Interviewer: What surface does the binder cover on this protein-tyrosine phosphatase?

Designer: Mostly loops, plus an adjoining helical patch. The complexes and binding effects we discuss come from structure prediction and scoring, not from measurement.

Interviewer: The target sequence is MEKKKILFVCLGNICRSPSAEGVMKAMVDQAGLSEFFTIDSAGILNVHQGEPADTRMMAHARKRGYHLTSISRPIVPADFDEFDVIIGMDDQNMRDLAQKAPHAEGLKKLVKMTDFSTMPGVDRVPDPYYGGPDGFELVLDLLEDACQGLIRHFQS

The starting binder is QSKEEARRKIPQLAYMFDQMRRQGKSPEEIKEALLKFIEENLLNDKEEYKKKVEEYIKEGKDIEAVNIISDALRQ

The two are predicted to dock like this:
């Protein structure tokens, strides 16, 4: 199995992409695959730069045994060279990532999180920030499914 | 305390921007919302930041326009 560097990206890097990072790290660790993955997260905007993950998102993740340790940062051009796969959470993230990609090789690294989902009709990981408590749980449900699919993809 | 007030405004800025793009708002509509946000929420250098936002929007750089406002709020 080849080593892979994965960057998860959402708008602000405080809810969805920190959760994807935390879920993926936990899953690769539990599968004994941590040596094959470098996992990080970033945001489209710099608005939360320097902040930890959203405290509500951290609380929901912790109840499932995930520890979100990310500090928010914007994606930078160097990320398109450093990472093998750059994963957006919804179509707007994908459009923003395509705009930011500095070259054609970087564009080829862009994938949507739900491309790895087994759930029918799921086309995005929705932003939970202004939703009710069920929004944070939905994010975790979707990410657990999609991260399992992502691991299967790299093992095949 | 002042940092806490600014932190509360930052999620509002990001949400407003994301919603406007999802609603298909024009660059002019996005610009006007950002200029209004600056007027209502920045304490200093409002005219300088408004000018920067106008220039970024003309260049199609709406992400950068939001980022510069966020930088100002964190100061």
């Amino acid at each position: 199995m080849e080593k892979k560097k994965i960057l998860f990206v959402c708008l602000g890097n405080i809810c969805r992409s920190p959760s994807a990072e935390g879920v993926m790290k936990a899953m690769v660790d539990q599968a004994g695959l941590s040596e094959f993955f470098t996992i990080d997260s970033a945001g489209i905007l710099n608005v939360h730069q320097g902040e930890p993950a959203d405290t509500r998102m951290m609380a929901h993740a912790r109840k499932r045994g995930y520890h979100l340790t990310s500090i928010s940062r914007p994606i930078v051009p160097a990320d398109f060279d450093e990472f093998d796969v750059i994963i957006g959470m919804d179509d707007q993230n994908m459009r923003d990532l395509a705009q930011k990609a500095p070259h054609a090789e970087g564009l080829k690294k862009l994938v949507k999180m739900t491309d790895f989902s087994t759930m029918p009709g799921v086309d995005r990981v929705p932003d939970p920030y202004y939703g009710g408590p069920d929004g944070f749980e939905l994010v975790l449900d979707l990410l657990e499914d999609a991260c399992q699919g992502l691991i299967r993809h790299f093992q095949s | 305390q002042s940092k806490e007030e600014a932190r509360r405004k930052i999620p509002q800025l990001a949400y407003m921007f994301d919603q406007m793009r999802r609603q298909g708002k024009s660059p002019e509509e996005i610009k006007e919302a950002l200029l209004k946000f600056i007027e209502e929420n920045l304490l200093n250098d409002k005219e300088e930041y408004k000018k920067k936002v106008e220039e970024y929007i003309k260049e199609g750089k709406d992400i950068e326009a939001v980022n510069i406002i966020s930088d100002a709020l964190r100061q």

Which parts meet?

Designer: Binder helices 1 and 4 lie against the target loop from Ile44 to His48. Helix 1 also reaches target Leu11 and Tyr130, and both helices touch the patch around Asp96.

Interviewer: What does N67K do in helix 4?

Designer: Binder Asn67 rests against target Asn46 and hydrogen-bonds to its backbone. The mutation is predicted to diminish binding sharply. Lysine keeps the contact but loses the bond, probably because it is too long to replace a short amide there.

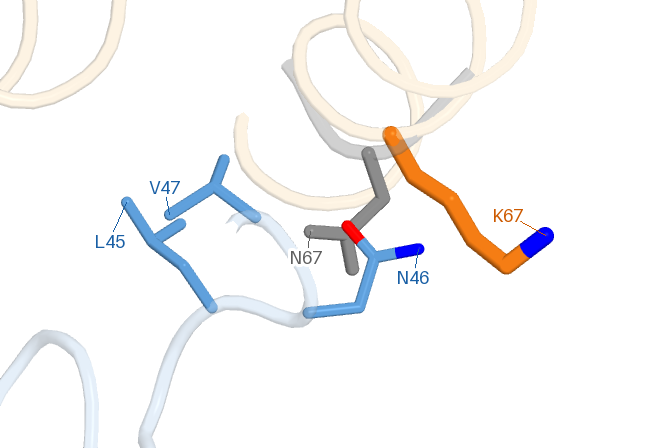
N67K is shown near target Leu45, Asn46 and Val47, with the old side chain gray, the new one orange and target residues blue. Only one of the repeated predictions is pictured each time, with dashes for its possible hydrogen bonds; a bond that most other predictions lack is treated as absent in the text.

Interviewer: And Y15H, in helix 1?

Designer: Binder Tyr15 leans on target Tyr130. Predicted affinity is essentially unchanged, and histidine's smaller ring makes the same contact.

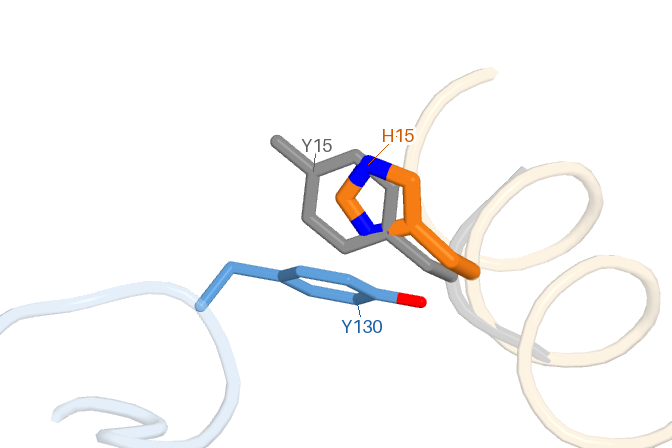
Y15H is shown beside target Tyr130.

Interviewer: What about A14L, next door?

Designer: Binder Ala14 only grazes target Leu11, Leu45 and Val47. Leucine is expected to neither help nor hurt. It settles against target Leu11, Val47 and His48, so there seems to be room, but filling it brings no evident reward.

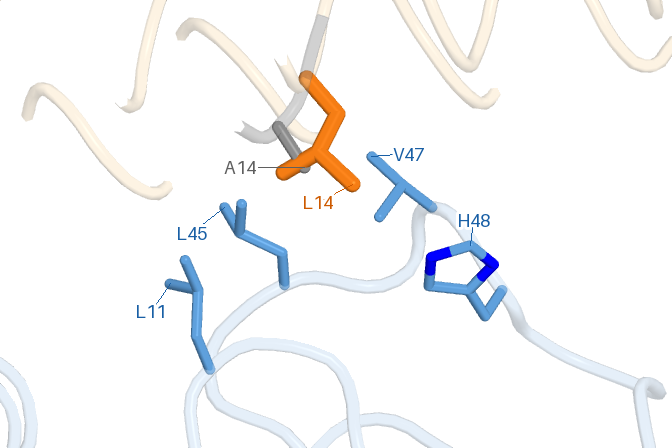
A14L is shown with target Leu11, Leu45, Val47 and His48.

Interviewer: And A14D?

Designer: Putting aspartate in place of that lightly touching alanine is expected to reduce affinity greatly. It contacts target Val47 and hydrogen-bonds to His48, but one bond probably cannot repay the cost of stripping water from a charge among hydrophobic side chains.

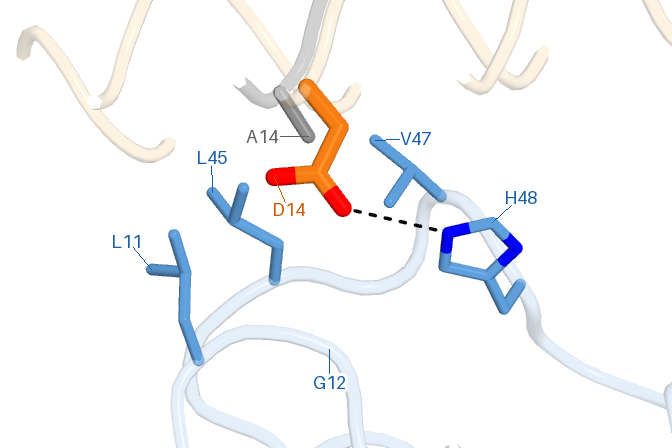
A14D is shown with target Leu11, Gly12, Leu45, Val47 and His48.

Interviewer: How does I63T fare in helix 4?

Designer: Binder Ile63 touches target Ile44, Leu45, Asp96 and Lys100. The variant is predicted to bind more tightly and becomes the parent sequence. Threonine keeps only the two hydrophobic partners, so a smaller, more polar residue may sit more comfortably beside the charged pair. Elsewhere, binder Arg22 trades a salt bridge with target Asp90 for one with Asp127, and binder Asp18 and Lys61 reach target Tyr130 and Gln99, respectively.

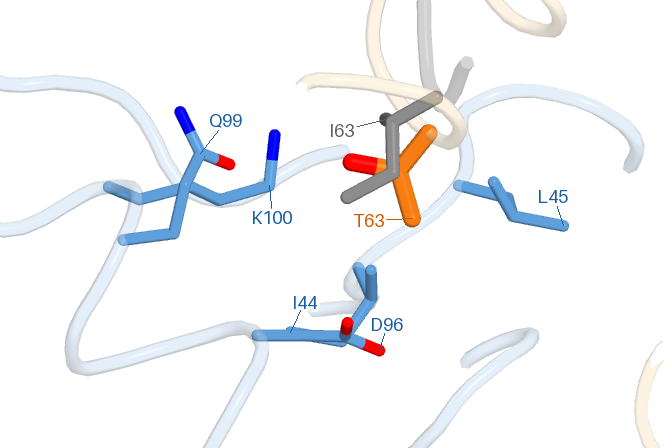
I63T is shown with target Ile44, Leu45, Asp96, Gln99 and Lys100.

Interviewer: What happens with P11H in helix 1?

Designer: In this parent, binder Pro11 has no consistent partner. Predicted affinity increases, and the mutation joins I63T in the parent sequence. Histidine lies against target His48 and hydrogen-bonds to both it and Glu51. Those bonds, which proline's side chain cannot make, plausibly explain the gain.

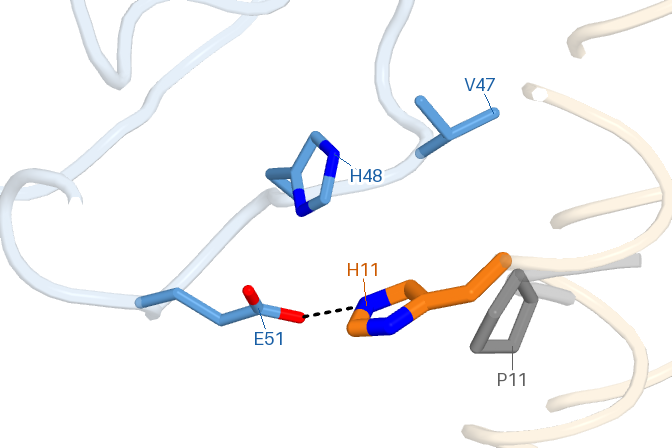
P11H is shown with target Val47, His48 and Glu51.

Interviewer: And K61P, in the loop before helix 4?

Designer: Binder Lys61 touches target Gln99. Proline is expected to hurt binding, so lysine stays. The Gln99 contact survives, while binder Asp18 loses target Tyr130. A stiffer loop might shift the binder, but the contacts give no clear cause.

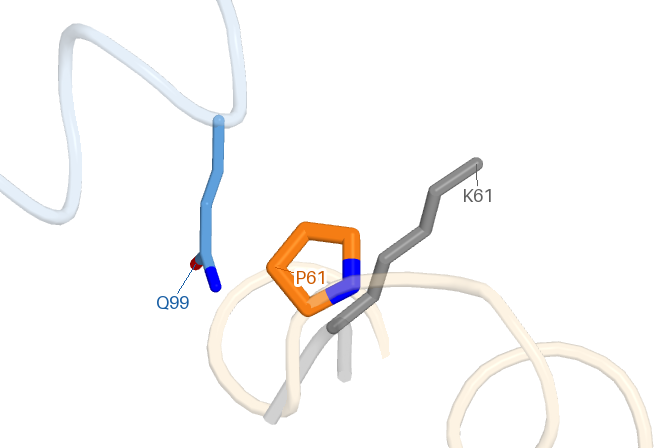
K61P is shown beside target Gln99.

Interviewer: What does D18E change?

Designer: Binder Asp18 contacts target Leu11 and Tyr130, close to the similarly charged Asp127. Predicted binding stays about level. Glutamate preserves both the contacts and the possible repulsion.

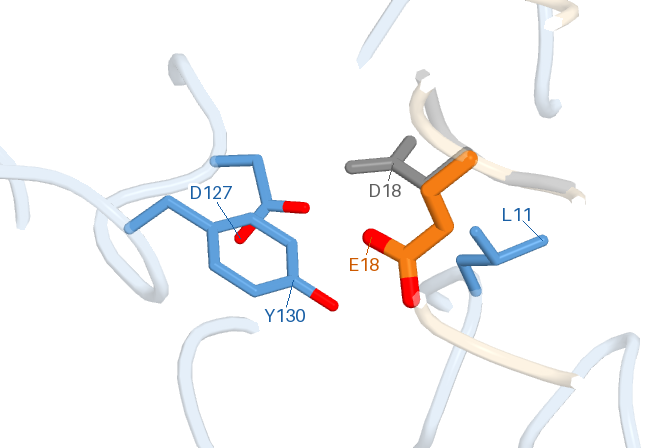
D18E is shown with target Leu11, Asp127 and Tyr130.

Interviewer: What about T63F?

Designer: Binder Thr63 sits against target Ile44 and Leu45. This variant is predicted to bind far more weakly. Phenylalanine spreads onto target Asp96, Gln99 and Lys100, while binder His11 loses its bond to target Glu51. The ring probably crowds that polar patch and displaces the binder, consistent with threonine outperforming isoleucine.

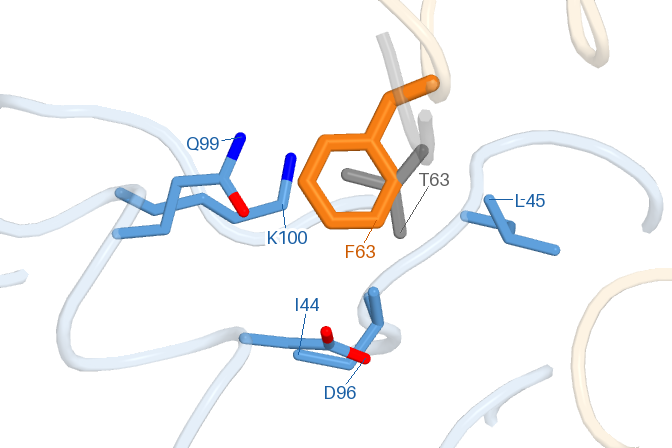
T63F is shown with target Ile44, Leu45, Asp96, Gln99 and Lys100.

Interviewer: And Y15E?

Designer: This removes the binder ring that meets target Tyr130, yet predicted affinity hardly moves. Glutamate merely brushes target Tyr129 and Tyr130, suggesting that the ring contributes little.

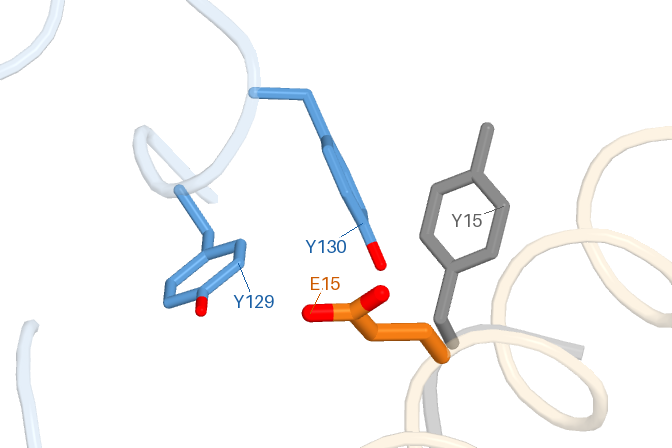
Y15E is shown near target Tyr129 and Tyr130.

Interviewer: How about Y15I?

Designer: Replacing the same tyrosine with a branched hydrophobic residue is expected to leave affinity much as it is. Isoleucine still reaches target Tyr130, which now also hydrogen-bonds to binder Asp18.

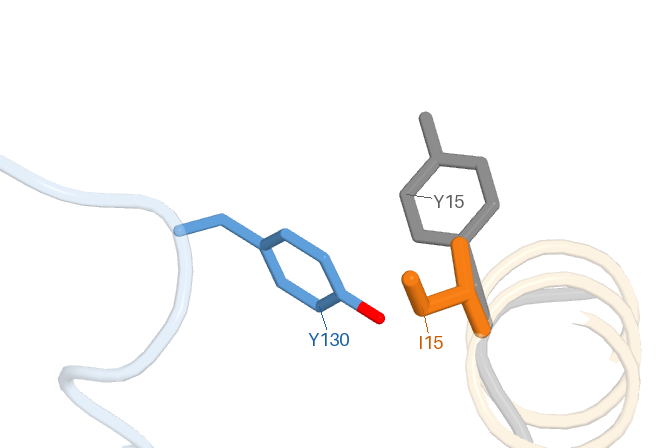
Y15I is shown beside target Tyr130.

Interviewer: What does I10F do in helix 1?

Designer: Binder Ile10 rests on target Val47. With phenylalanine, predicted affinity decreases. The ring still touches Val47, but neighboring binder His11 loses its bonds to target His48 and Glu51. The rigid bulk probably nudges it out of position.

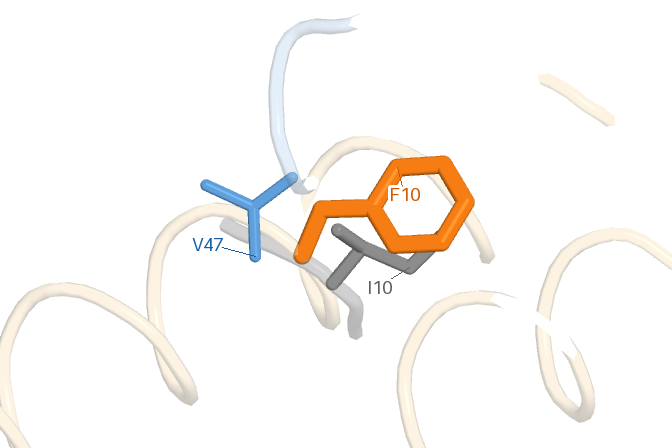
I10F is shown beside target Val47.

Interviewer: And E64D, in helix 4?

Designer: Binder Glu64 forms a salt bridge with target Lys100. No real change in binding is predicted, and the shorter aspartate keeps the bridge.

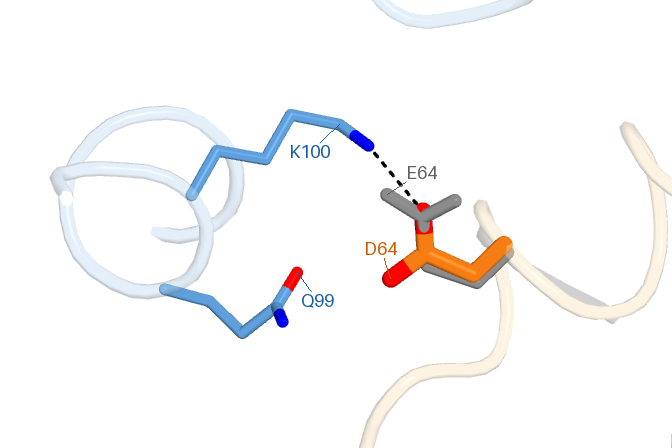
E64D is shown near target Gln99 and Lys100.

Interviewer: What if the side chain goes altogether, with E64G?

Designer: That removes the acid paired with target Lys100, and predicted affinity again holds steady. Glycine has no lasting target contact, so the bridge looks dispensable, perhaps because water competes for both charges.

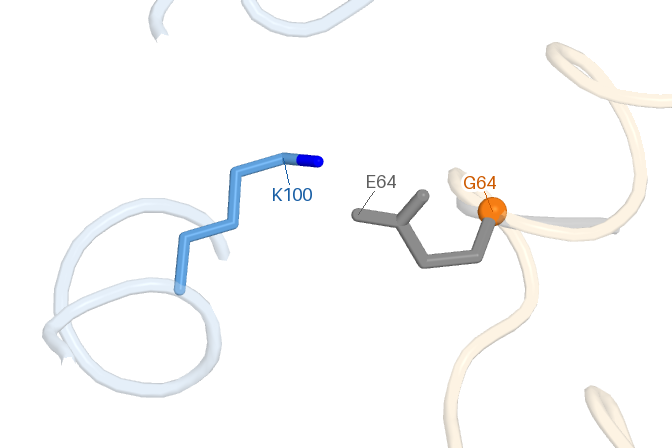
E64G is shown near target Lys100.

Interviewer: What about Y15W?

Designer: Enlarging the binder ring beside target Tyr130 is predicted to make little difference. Tryptophan keeps that contact, apparently gaining nothing from its extra surface.

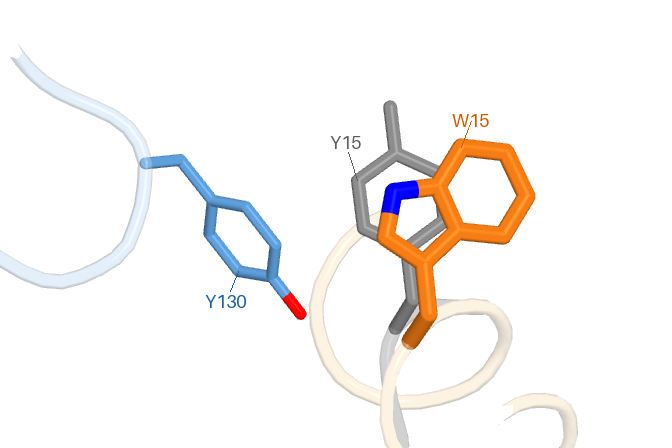
Y15W is shown beside target Tyr130.

Interviewer: And I10M?

Designer: Exchanging the isoleucine on target Val47 for methionine leaves expected affinity roughly the same. Methionine only skims Val47, but binder His11 keeps its bonds. A flexible chain may yield where phenylalanine cannot.

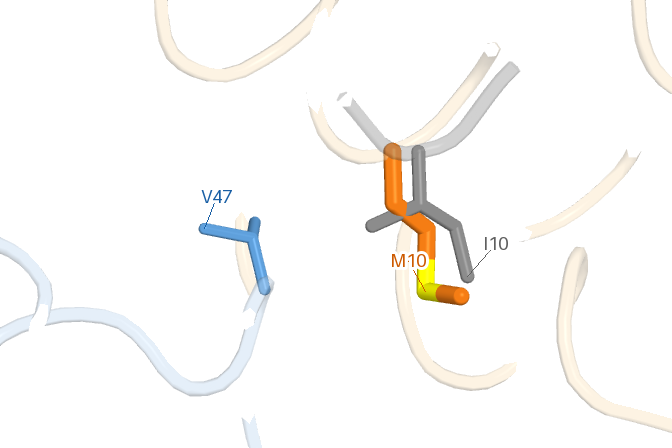
I10M is shown near target Val47.

Interviewer: How does Y15H fare on the current parent sequence?

Designer: Binder Tyr15 still lies against target Tyr130, and the mutation is again predicted to be neutral. This time histidine adds a hydrogen bond to Tyr130, with no apparent benefit.

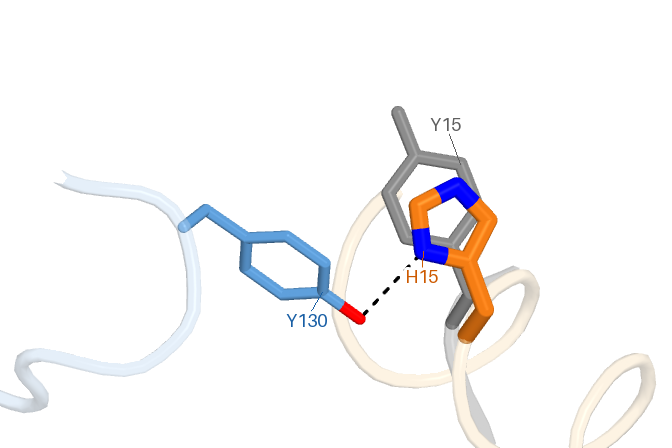
Y15H is shown with target Tyr130.

Interviewer: And R74M, near the end of helix 4?

Designer: Binder Arg74 hydrogen-bonds to the backbone of target Asn46 and Val47. Predicted affinity is about the same with methionine, although it finds no stable partner. Bonds from a flexible residue at the chain's end may be worth little.

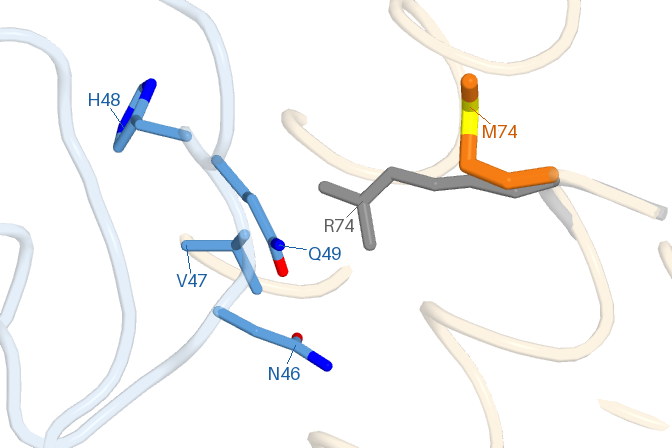
R74M is shown near target Asn46, Val47, His48 and Gln49.

Interviewer: Which design comes out best overall?

Designer: The one carrying P11H+I63T. It is predicted to bind much more tightly than the starting binder, with a confidently modelled interface.

Its sequence is QSKEEARRKIHQLAYMFDQMRRQGKSPEEIKEALLKFIEENLLNDKEEYKKKVEEYIKEGKDTEAVNIISDALRQ

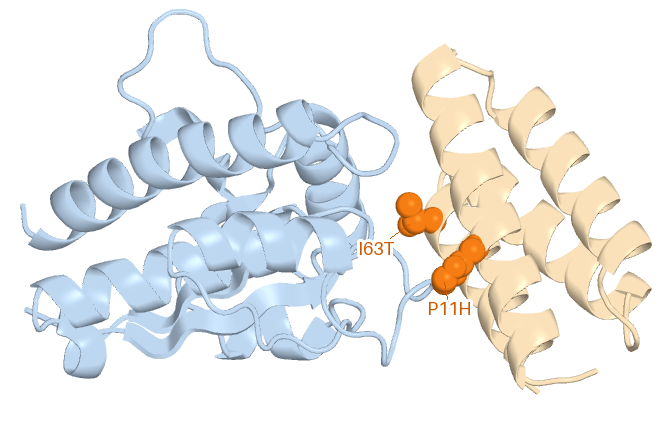
The final complex is shown with the target pale blue, the binder pale orange and the side chains that differ from the start as orange spheres.

Interviewer: So what does this target want from a binder?

Designer: The predictions favor a close fit around the target loop from Ile44 to His48. On the binder, that means a small residue such as Thr63 against target Ile44 and Leu45, Asn67 bonding to the backbone of target Asn46, and His11 bonding to target His48 and Glu51. Target Val47 suits a nonaromatic hydrophobic residue at binder position 10, with alanine or leucine at 14. Binder Phe17 and Val66 also cover target Leu45, though no variant tests them.

Binder positions 15, 64 and 74 appear tolerant, and either acid serves at 18. The predictions disfavor phenylalanine at 10, proline at 61 and, most strongly, aspartate at 14, phenylalanine at 63 and lysine at 67.